# Designing a minibinder for a bacterial DUF1643 protein

The target, a bacterial DUF1643 domain-containing protein: MVVTKKKENKMEKGAILSDNRQYRYCLWRIWDNKKSLVMFIGLNPSTADENHDDRTIKRCIGFAKEWGYGGIYMTNLFAYRSTSPKNLYEVVSPIGDNNDRFISEYADRCKLIIACWGNHGRYLDRSLEVKKLINNLYCLELNNSGEPKHPLYVRKDQQITKFN

The starting binder, 87 residues long: QVDLSQLTPEQRELYEEFLRKLRAYRRENDPQEERQLQKDIREVLLRLARTFNSERDQRLLKAILREFAKIVQEKEEEEEEEEEEEQ

The two are predicted to dock like this:
């Protein structure tokens, strides 16, 4: 049996990291370039890179597919890579050079932008700064604080709501 | 924990400014003023970090950052406890 397949929905994967790989400014996964894209804005990157997904990236892909989108961009309030938000407090420049430029540039490629950075997003007023930077933000669910919940703490069938 | 004898006069002035702002931050209860003080302290830390260029300097900088991080964590924990009580 011979099967010839067209690569119409080839997964495009990548990320933009600093030279020392300590900062991640953007990550993308695109499985259908004929469909619209969604951006998720989290707190800070963990372990995912151009080749590997972590739990958060897999969750965001799941939401995007359920909503009928063809890919995601992942950006963050702080570009500094760490598995714990508390590590951000021990870093001089946790936001990263040009991080807001990457957020703006990649948001322009997306039809939908989801805020999902949690309560730690208040650190250094980053939540407020990004809310001023990006119009038409949505979220999955809000904490009592008014900050948007992280994707792993939200039901898989959650509907989006206007955040900004 | 920071040994002042290891600081240049410029570094000492910046460190003393950091301590003054850190004390004000610790006492502040208004959320908007707290966030402004965080940003003000970060600016002092950025200026201080630009003066550091040796392994000893990096250890001093790390110690100073830990002083700041302690207070941030205390305030974040208080905030988290209050929000859990509201849920």
């Amino acid at each position: 049996m011979v099967v010839t397949k067209k690569k119409e929905n080839k997964m495009e994967k990548g990320a933009i990291l600093s030279d020392n790989r300590q900062y991640r400014y953007c990550l993308w996964r695109i499985w259908d370039n004929k469909k619209s894209l969604v951006m998720f804005i989290g707190l800070n990157p963990s372990t995912a890179d151009e080749n590997h997904d972590d739990r958060t990236i897999k969750r965001c892909i799941g939401f995007a597919k359920e909503w009928g989108y063809g890919g995601i961009y992942m950006t963050n309030l702080f570009a500094y890579r760490s598995t714990s938000p508390k590590n951000l407090y021990e870093v001089v420049s946790p936001i990263g050079d040009n991080n807001d430029r990457f957020i703006s540039e990649y948001a322009d490629r997306c039809k939908l932008i989801i805020a999902c950075w949690g309560n730690h997003g208040r650190y250094l007023d980053r939540s407020l700064e990004v809310k001023k930077l990006i119009n038409n933000l949505y979220c999955l669910e809000l904490n009592n604080s008014g900050e948007p919940k992280h994707p792993l703490y939200v039901r898989k069938d959650q509907q989006i709501t206007k955040f900004n | 924990q920071v040994d002042l004898s290891q600081l240049t006069p410029e570094q000492r002035e910046l460190y003393e400014e950091f301590l003054r702002k850190l004390r004000a931050y610790r006492r502040e209860n208004d959320p908007q003023e707290e966030r402004q003080l965080q940003k003000d302290i970060r600016e002092v830390l950025l200026r201080l970090a630009r003066t550091f260029n040796s392994e000893r300097d990096q250890r001093l900088l790390k110690a100073i950052l830990r002083e700041f991080a302690k207070i941030v964590q205390e305030k974040e924990e208080e905030e988290e406890e209050e929000e859990e009580e509201e849920q």

The site combines helical residues of the target, including Tyr89, Glu90 and Arg122, with loop residues such as Val92, Tyr123, Leu124 and Asp125. The binder's helix 2 lies along the loops, while helix 3 runs from Val92 past both tyrosines to Arg122 and Ser145.

All structures and binding outcomes here are computed, not measured in a laboratory. Each variant carries one substitution in the binder and is compared with the parent, the best design up to that point.

## Helix 3 by the target's tyrosines and Arg122

Should we worry that E76F might harm binding? No, it is predicted to enhance it. The binder's Glu76 touches only the target's Tyr89, whereas Phe76 also reaches Asn119, His120 and Tyr123. An uncharged ring probably suits these largely aromatic surroundings better than a carboxylate does. Elsewhere, the binder's Arg42 gains a hydrogen bond to the backbone of the target's Val92, and its Arg35 stops packing against the target's Arg122. This variant becomes the parent.

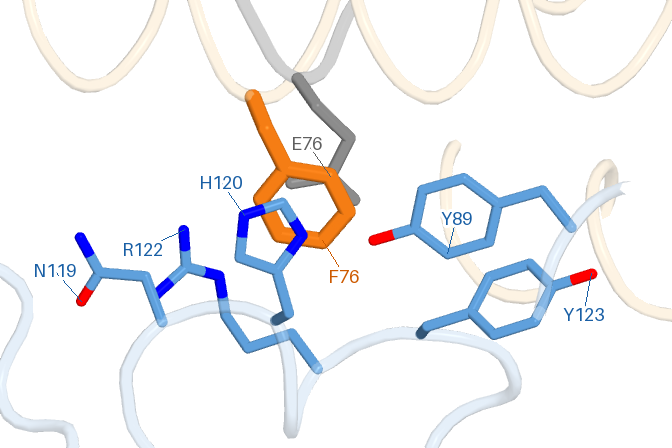
E76F near the target's Tyr89, Asn119, His120, Arg122 and Tyr123, with the old side chain gray, the new one orange and target residues blue. The close-ups each come from a single predicted structure, whose polar contacts are dashed; the description keeps to bonds found in a majority of the models.

Would F68V tighten or loosen the grip on the target? Loosen it considerably, according to the model. The binder's Phe68 rests against the target's Tyr123, but with valine there the binder cannot be placed on the target with confidence. Losing the ring may remove an important support, though the new contacts are unknown. Phe68 stays.

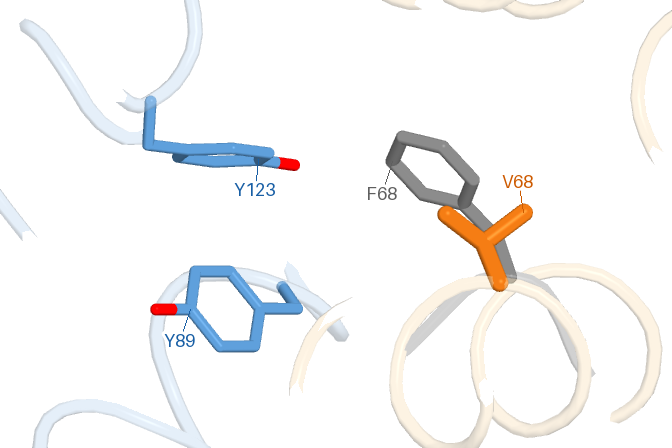
F68V with the target's Tyr89 and Tyr123.

True or false: E79D strengthens binding. False; predicted binding is essentially unchanged. Both glutamate and the shorter aspartate form a salt bridge with the target's Arg122, so the exact reach of the acid seems to matter little. The parent keeps Glu79.

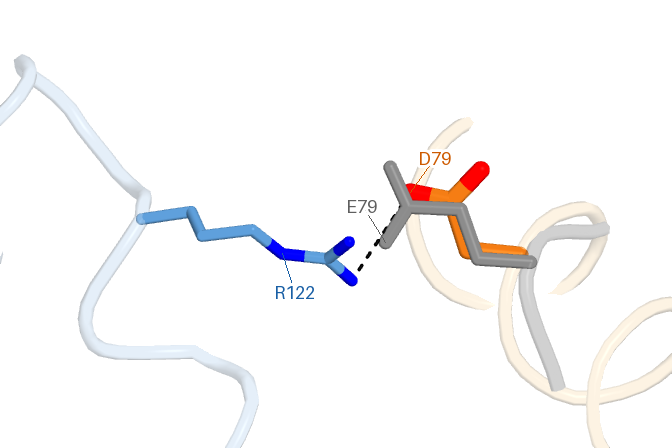
E79D with the target's Arg122.

A colleague thinks the V72L variant binds more poorly than the parent. Is that so? Yes, the prediction is much poorer binding. Like Val72, leucine contacts the target's Tyr89 and Tyr123, and the binder's Glu79 and Glu86 even gain contacts with the target's Asn119 and Asn144, respectively. The contacts do not explain the loss, but the longer side chain may crowd the tyrosines. Val72 is retained.

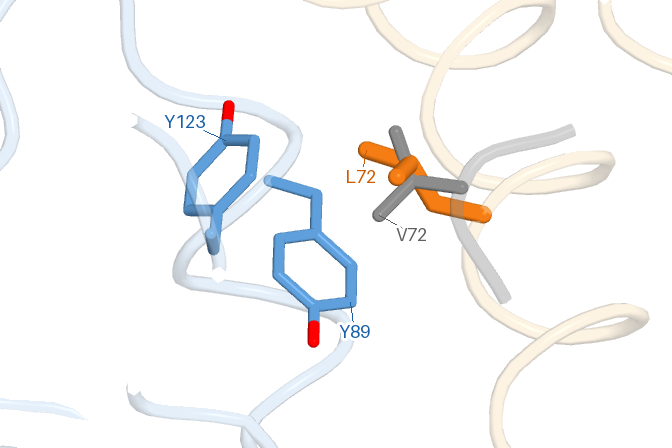
V72L with the target's Tyr89 and Tyr123.

## Nonpolar contacts and the end of helix 3

Suppose L46M were introduced. What would happen to binding? Little change is expected. Leu46, on helix 2, sits against the target's Val92, and methionine does the same. This spot apparently accepts either nonpolar side chain, and the parent keeps leucine.

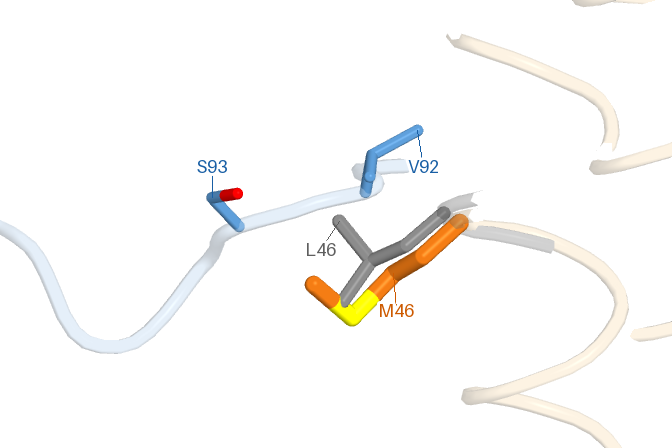
L46M with the target's Val92 and Ser93.

What is the binding outcome of V72F? A large predicted reduction. Phe72 still meets the target's Tyr89 and Tyr123, but the binder's Phe76 loses its contact with Tyr89. New contacts from the binder's Leu61 to the target's Val92, and from its Glu80 to the target's Asn119, do not compensate. Both larger replacements for Val72 fare badly, which suggests limited room, and valine stays.

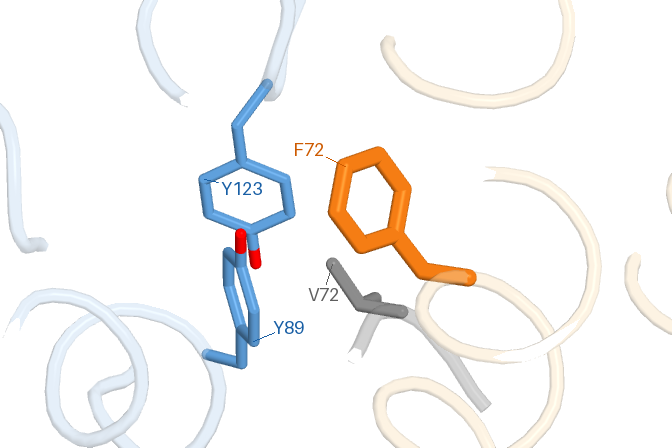
V72F with the target's Tyr89 and Tyr123.

Is there reason to fear that E83Q might damage binding? No, it seems to leave modelled binding alone. Near the end of helix 3, the parent's Glu83 touches the target's Asn144, while glutamine touches the neighboring Ser145. The negative charge appears dispensable at this edge of the site. With nothing gained, Glu83 remains.

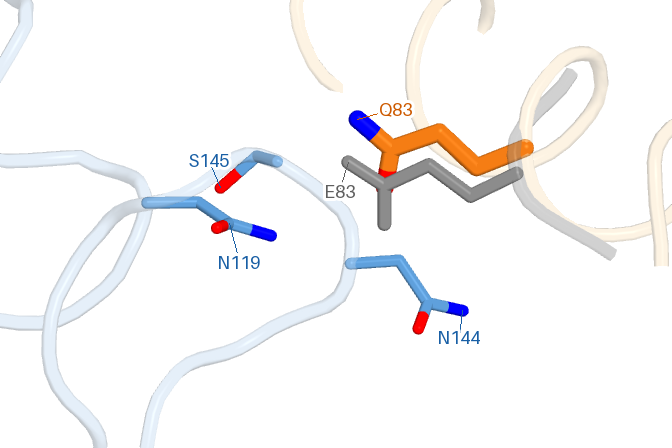
E83Q with the target's Asn119, Asn144 and Ser145.

## Around the target's Asp125 and Val92

Would R35F make the hold on the target firmer or weaker? Weaker, the model predicts. Arg35, on helix 2, lies against the target's Asp125 and forms a salt bridge with it. Phenylalanine cannot pair with that charge and leans on the target's Arg122 instead, while the binder's Glu79 gains a contact with the target's Asn119. These contacts appear a poor exchange for the salt bridge, and the variant is set aside.

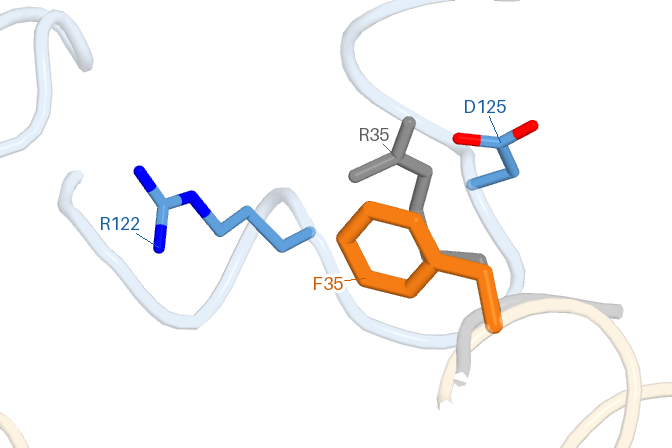
R35F with the target's Arg122 and Asp125.

True or false: R35H improves binding. False; binding is computed to get weaker. Histidine likewise gives up the target's Asp125 for contact with Arg122. It is shorter than arginine and mostly neutral at physiological pH, so both results at this position suggest a need for a long, positive side chain. Arg35 is kept.

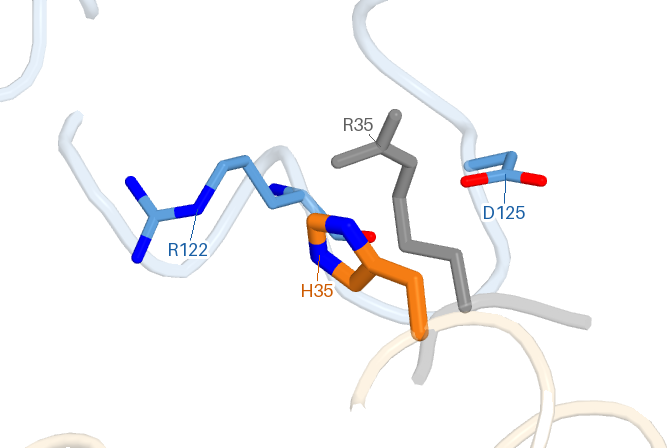
R35H with the target's Arg122 and Asp125.

Is a colleague right to expect poorer binding from L65E than from the parent? Yes, it is predicted to be far poorer. Leu65, on helix 3, packs against the target's Glu90 and Val92. Glutamate keeps these neighbors, and the binder's Arg35 regains contact with the target's Arg122. However, an acid now sits beside another acid and a nonpolar valine, a likely mismatch on both sides. The parent keeps Leu65.

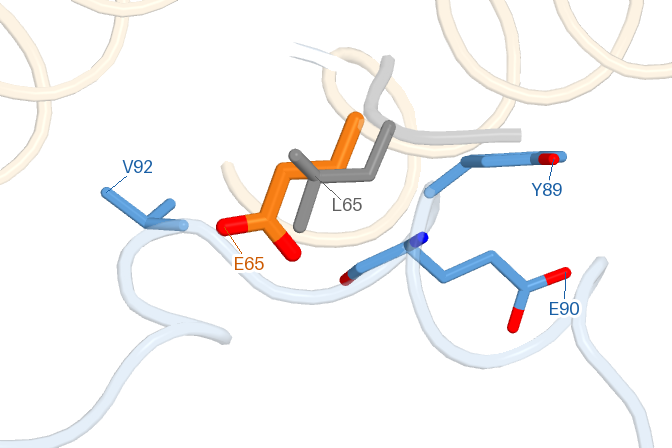
L65E with the target's Tyr89, Glu90 and Val92.

Suppose the binder carried R42H. How would binding respond? It is expected to improve greatly. Arg42, on helix 2, hydrogen-bonds to the backbone of the target's Val92 and packs against Leu124, and histidine does both too. The contacts therefore do not explain the gain, although a compact ring might make them with less loss of flexibility. This variant, carrying E76F+R42H, becomes the parent.

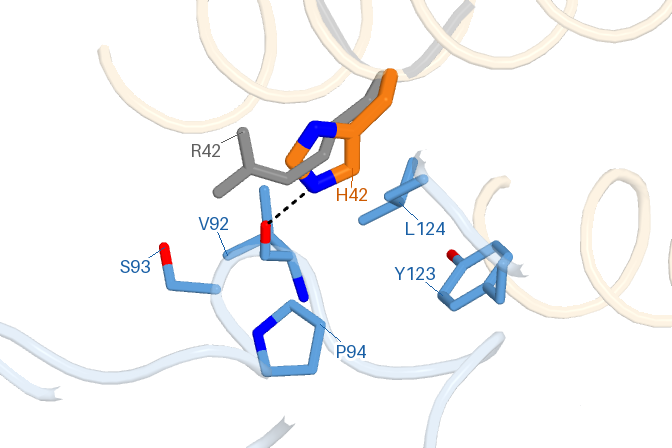
R42H with the target's Val92, Ser93, Pro94, Tyr123 and Leu124.

## Along the face of helix 3

What does E80D do to binding? No meaningful shift is predicted. The binder's Glu80 has no consistent contact with the target, and aspartate only grazes the target's Asn119 and His120. Neither acid seems to contribute much, so Glu80 stays.

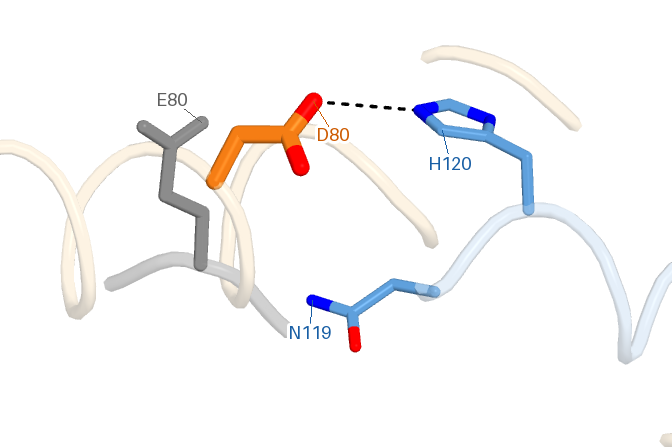
E80D with the target's Asn119 and His120, the old binder overlaid on the new pose.

Should A69R raise concern about binding? Yes, binding is predicted to worsen sharply. The binder's Ala69 lies against the target's Tyr89 and Glu90. Arginine keeps those contacts, reaches the target's Lys86 and forms a salt bridge with Glu90. The binder's Gln73 also gains contact with Lys86, and its Glu80 hydrogen-bonds to the target's His120. More contacts need not mean a better fit: arginine may simply be too bulky where alanine sits close. Ala69 is retained.

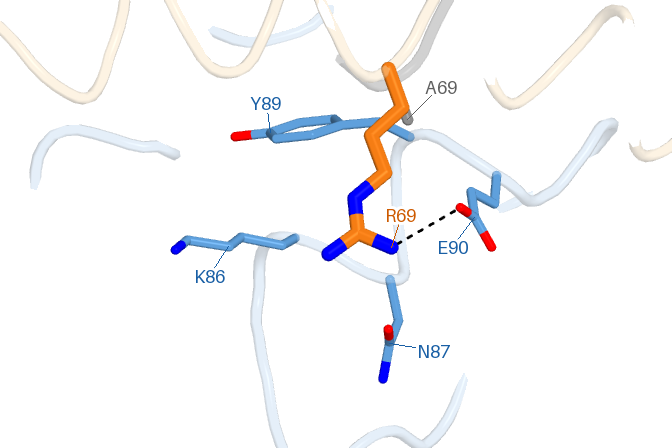
A69R with the target's Lys86, Asn87, Tyr89 and Glu90.

With His42 now in the parent, would F68V tighten or loosen the grip? Loosen it markedly, the prediction says. The binder's Phe68 touches the target's Tyr123, whereas valine makes no lasting contact with the target, probably because it is too short. The substitution fares badly in both parents, and phenylalanine stays.

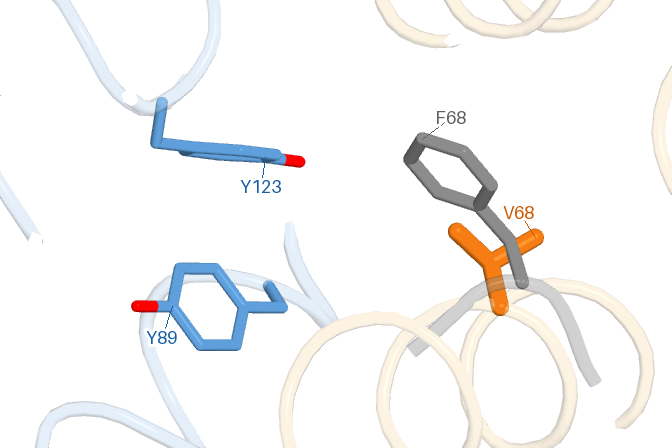
F68V in the His42 parent, with the target's Tyr89 and Tyr123.

True or false: F76L gives stronger binding. False; modelled binding is much weaker. Leucine keeps the contacts of Phe76 with the target's Tyr89 and His120 but loses Tyr123, and a new contact between the binder's Gln73 and the target's Lys86 does not make up the difference. Since glutamate also misses Tyr123, the ring's reach and shape seem to matter beyond its being nonpolar. Phe76 is kept.

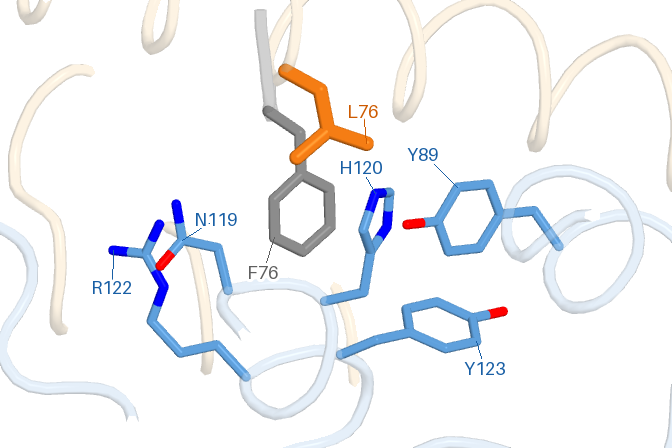
F76L with the target's Tyr89, Asn119, His120, Arg122 and Tyr123.

A colleague believes the A69D variant binds less well than the parent. Does the model agree? Yes, it predicts far weaker binding. Aspartate touches the target's Tyr89 and Glu90 as alanine does, but brings a negative charge close to Glu90, and the binder's Phe76 loses contact with the target's Tyr123. Repulsion may contribute, yet positive arginine also fares badly, so this position probably needs to be small and uncharged. Ala69 stays.

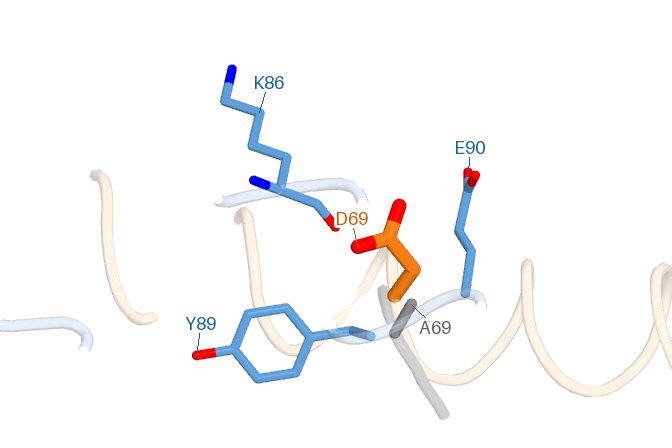
A69D with the target's Lys86, Tyr89 and Glu90.

## The resulting complex

The best design overall is E76F+R42H. It is predicted to bind far better than the starting binder, and its interface is modelled with confidence.

Its sequence: QVDLSQLTPEQRELYEEFLRKLRAYRRENDPQEERQLQKDIHEVLLRLARTFNSERDQRLLKAILREFAKIVQEKFEEEEEEEEEEQ

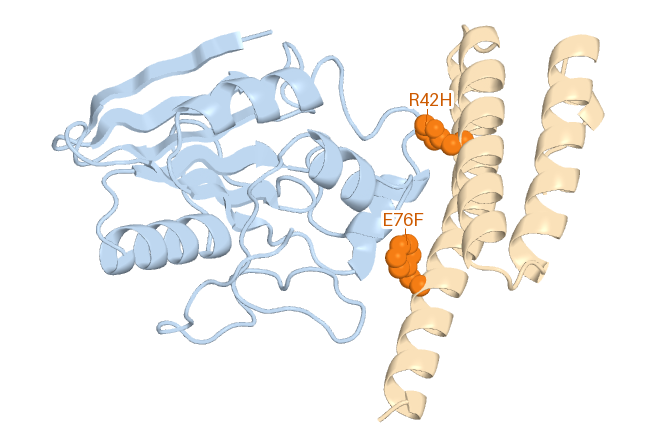
The whole final complex, with the target pale blue, the binder pale orange and the side chains changed by E76F+R42H shown as orange spheres.

## What this target wants from a binder

The predictions favor a closely fitted, nonpolar face on helix 3. The binder's Phe68 and Phe76 supply rings against the target's Tyr123, with Phe76 also meeting Tyr89 and His120. Between them, the compact Ala69 and Val72 fit against Tyr89, while the binder's Leu65 covers the target's Glu90 and Val92.

On helix 2, they favor arginine at position 35 to pair with the target's Asp125, and histidine at 42 to meet Leu124 and the Val92 backbone. The binder's Gln38 and Lys39 also contact the target's Tyr123–Asp125 loop, but their importance is untested. Positions 46, 79, 80 and 83 tolerate the conservative substitutions tried, without predicted gain.

The predictions argue against trading either phenylalanine for a smaller side chain, enlarging position 69 or 72, placing an acid at 65 or 69 beside the target's Glu90, or giving up the salt bridge from the binder's Arg35.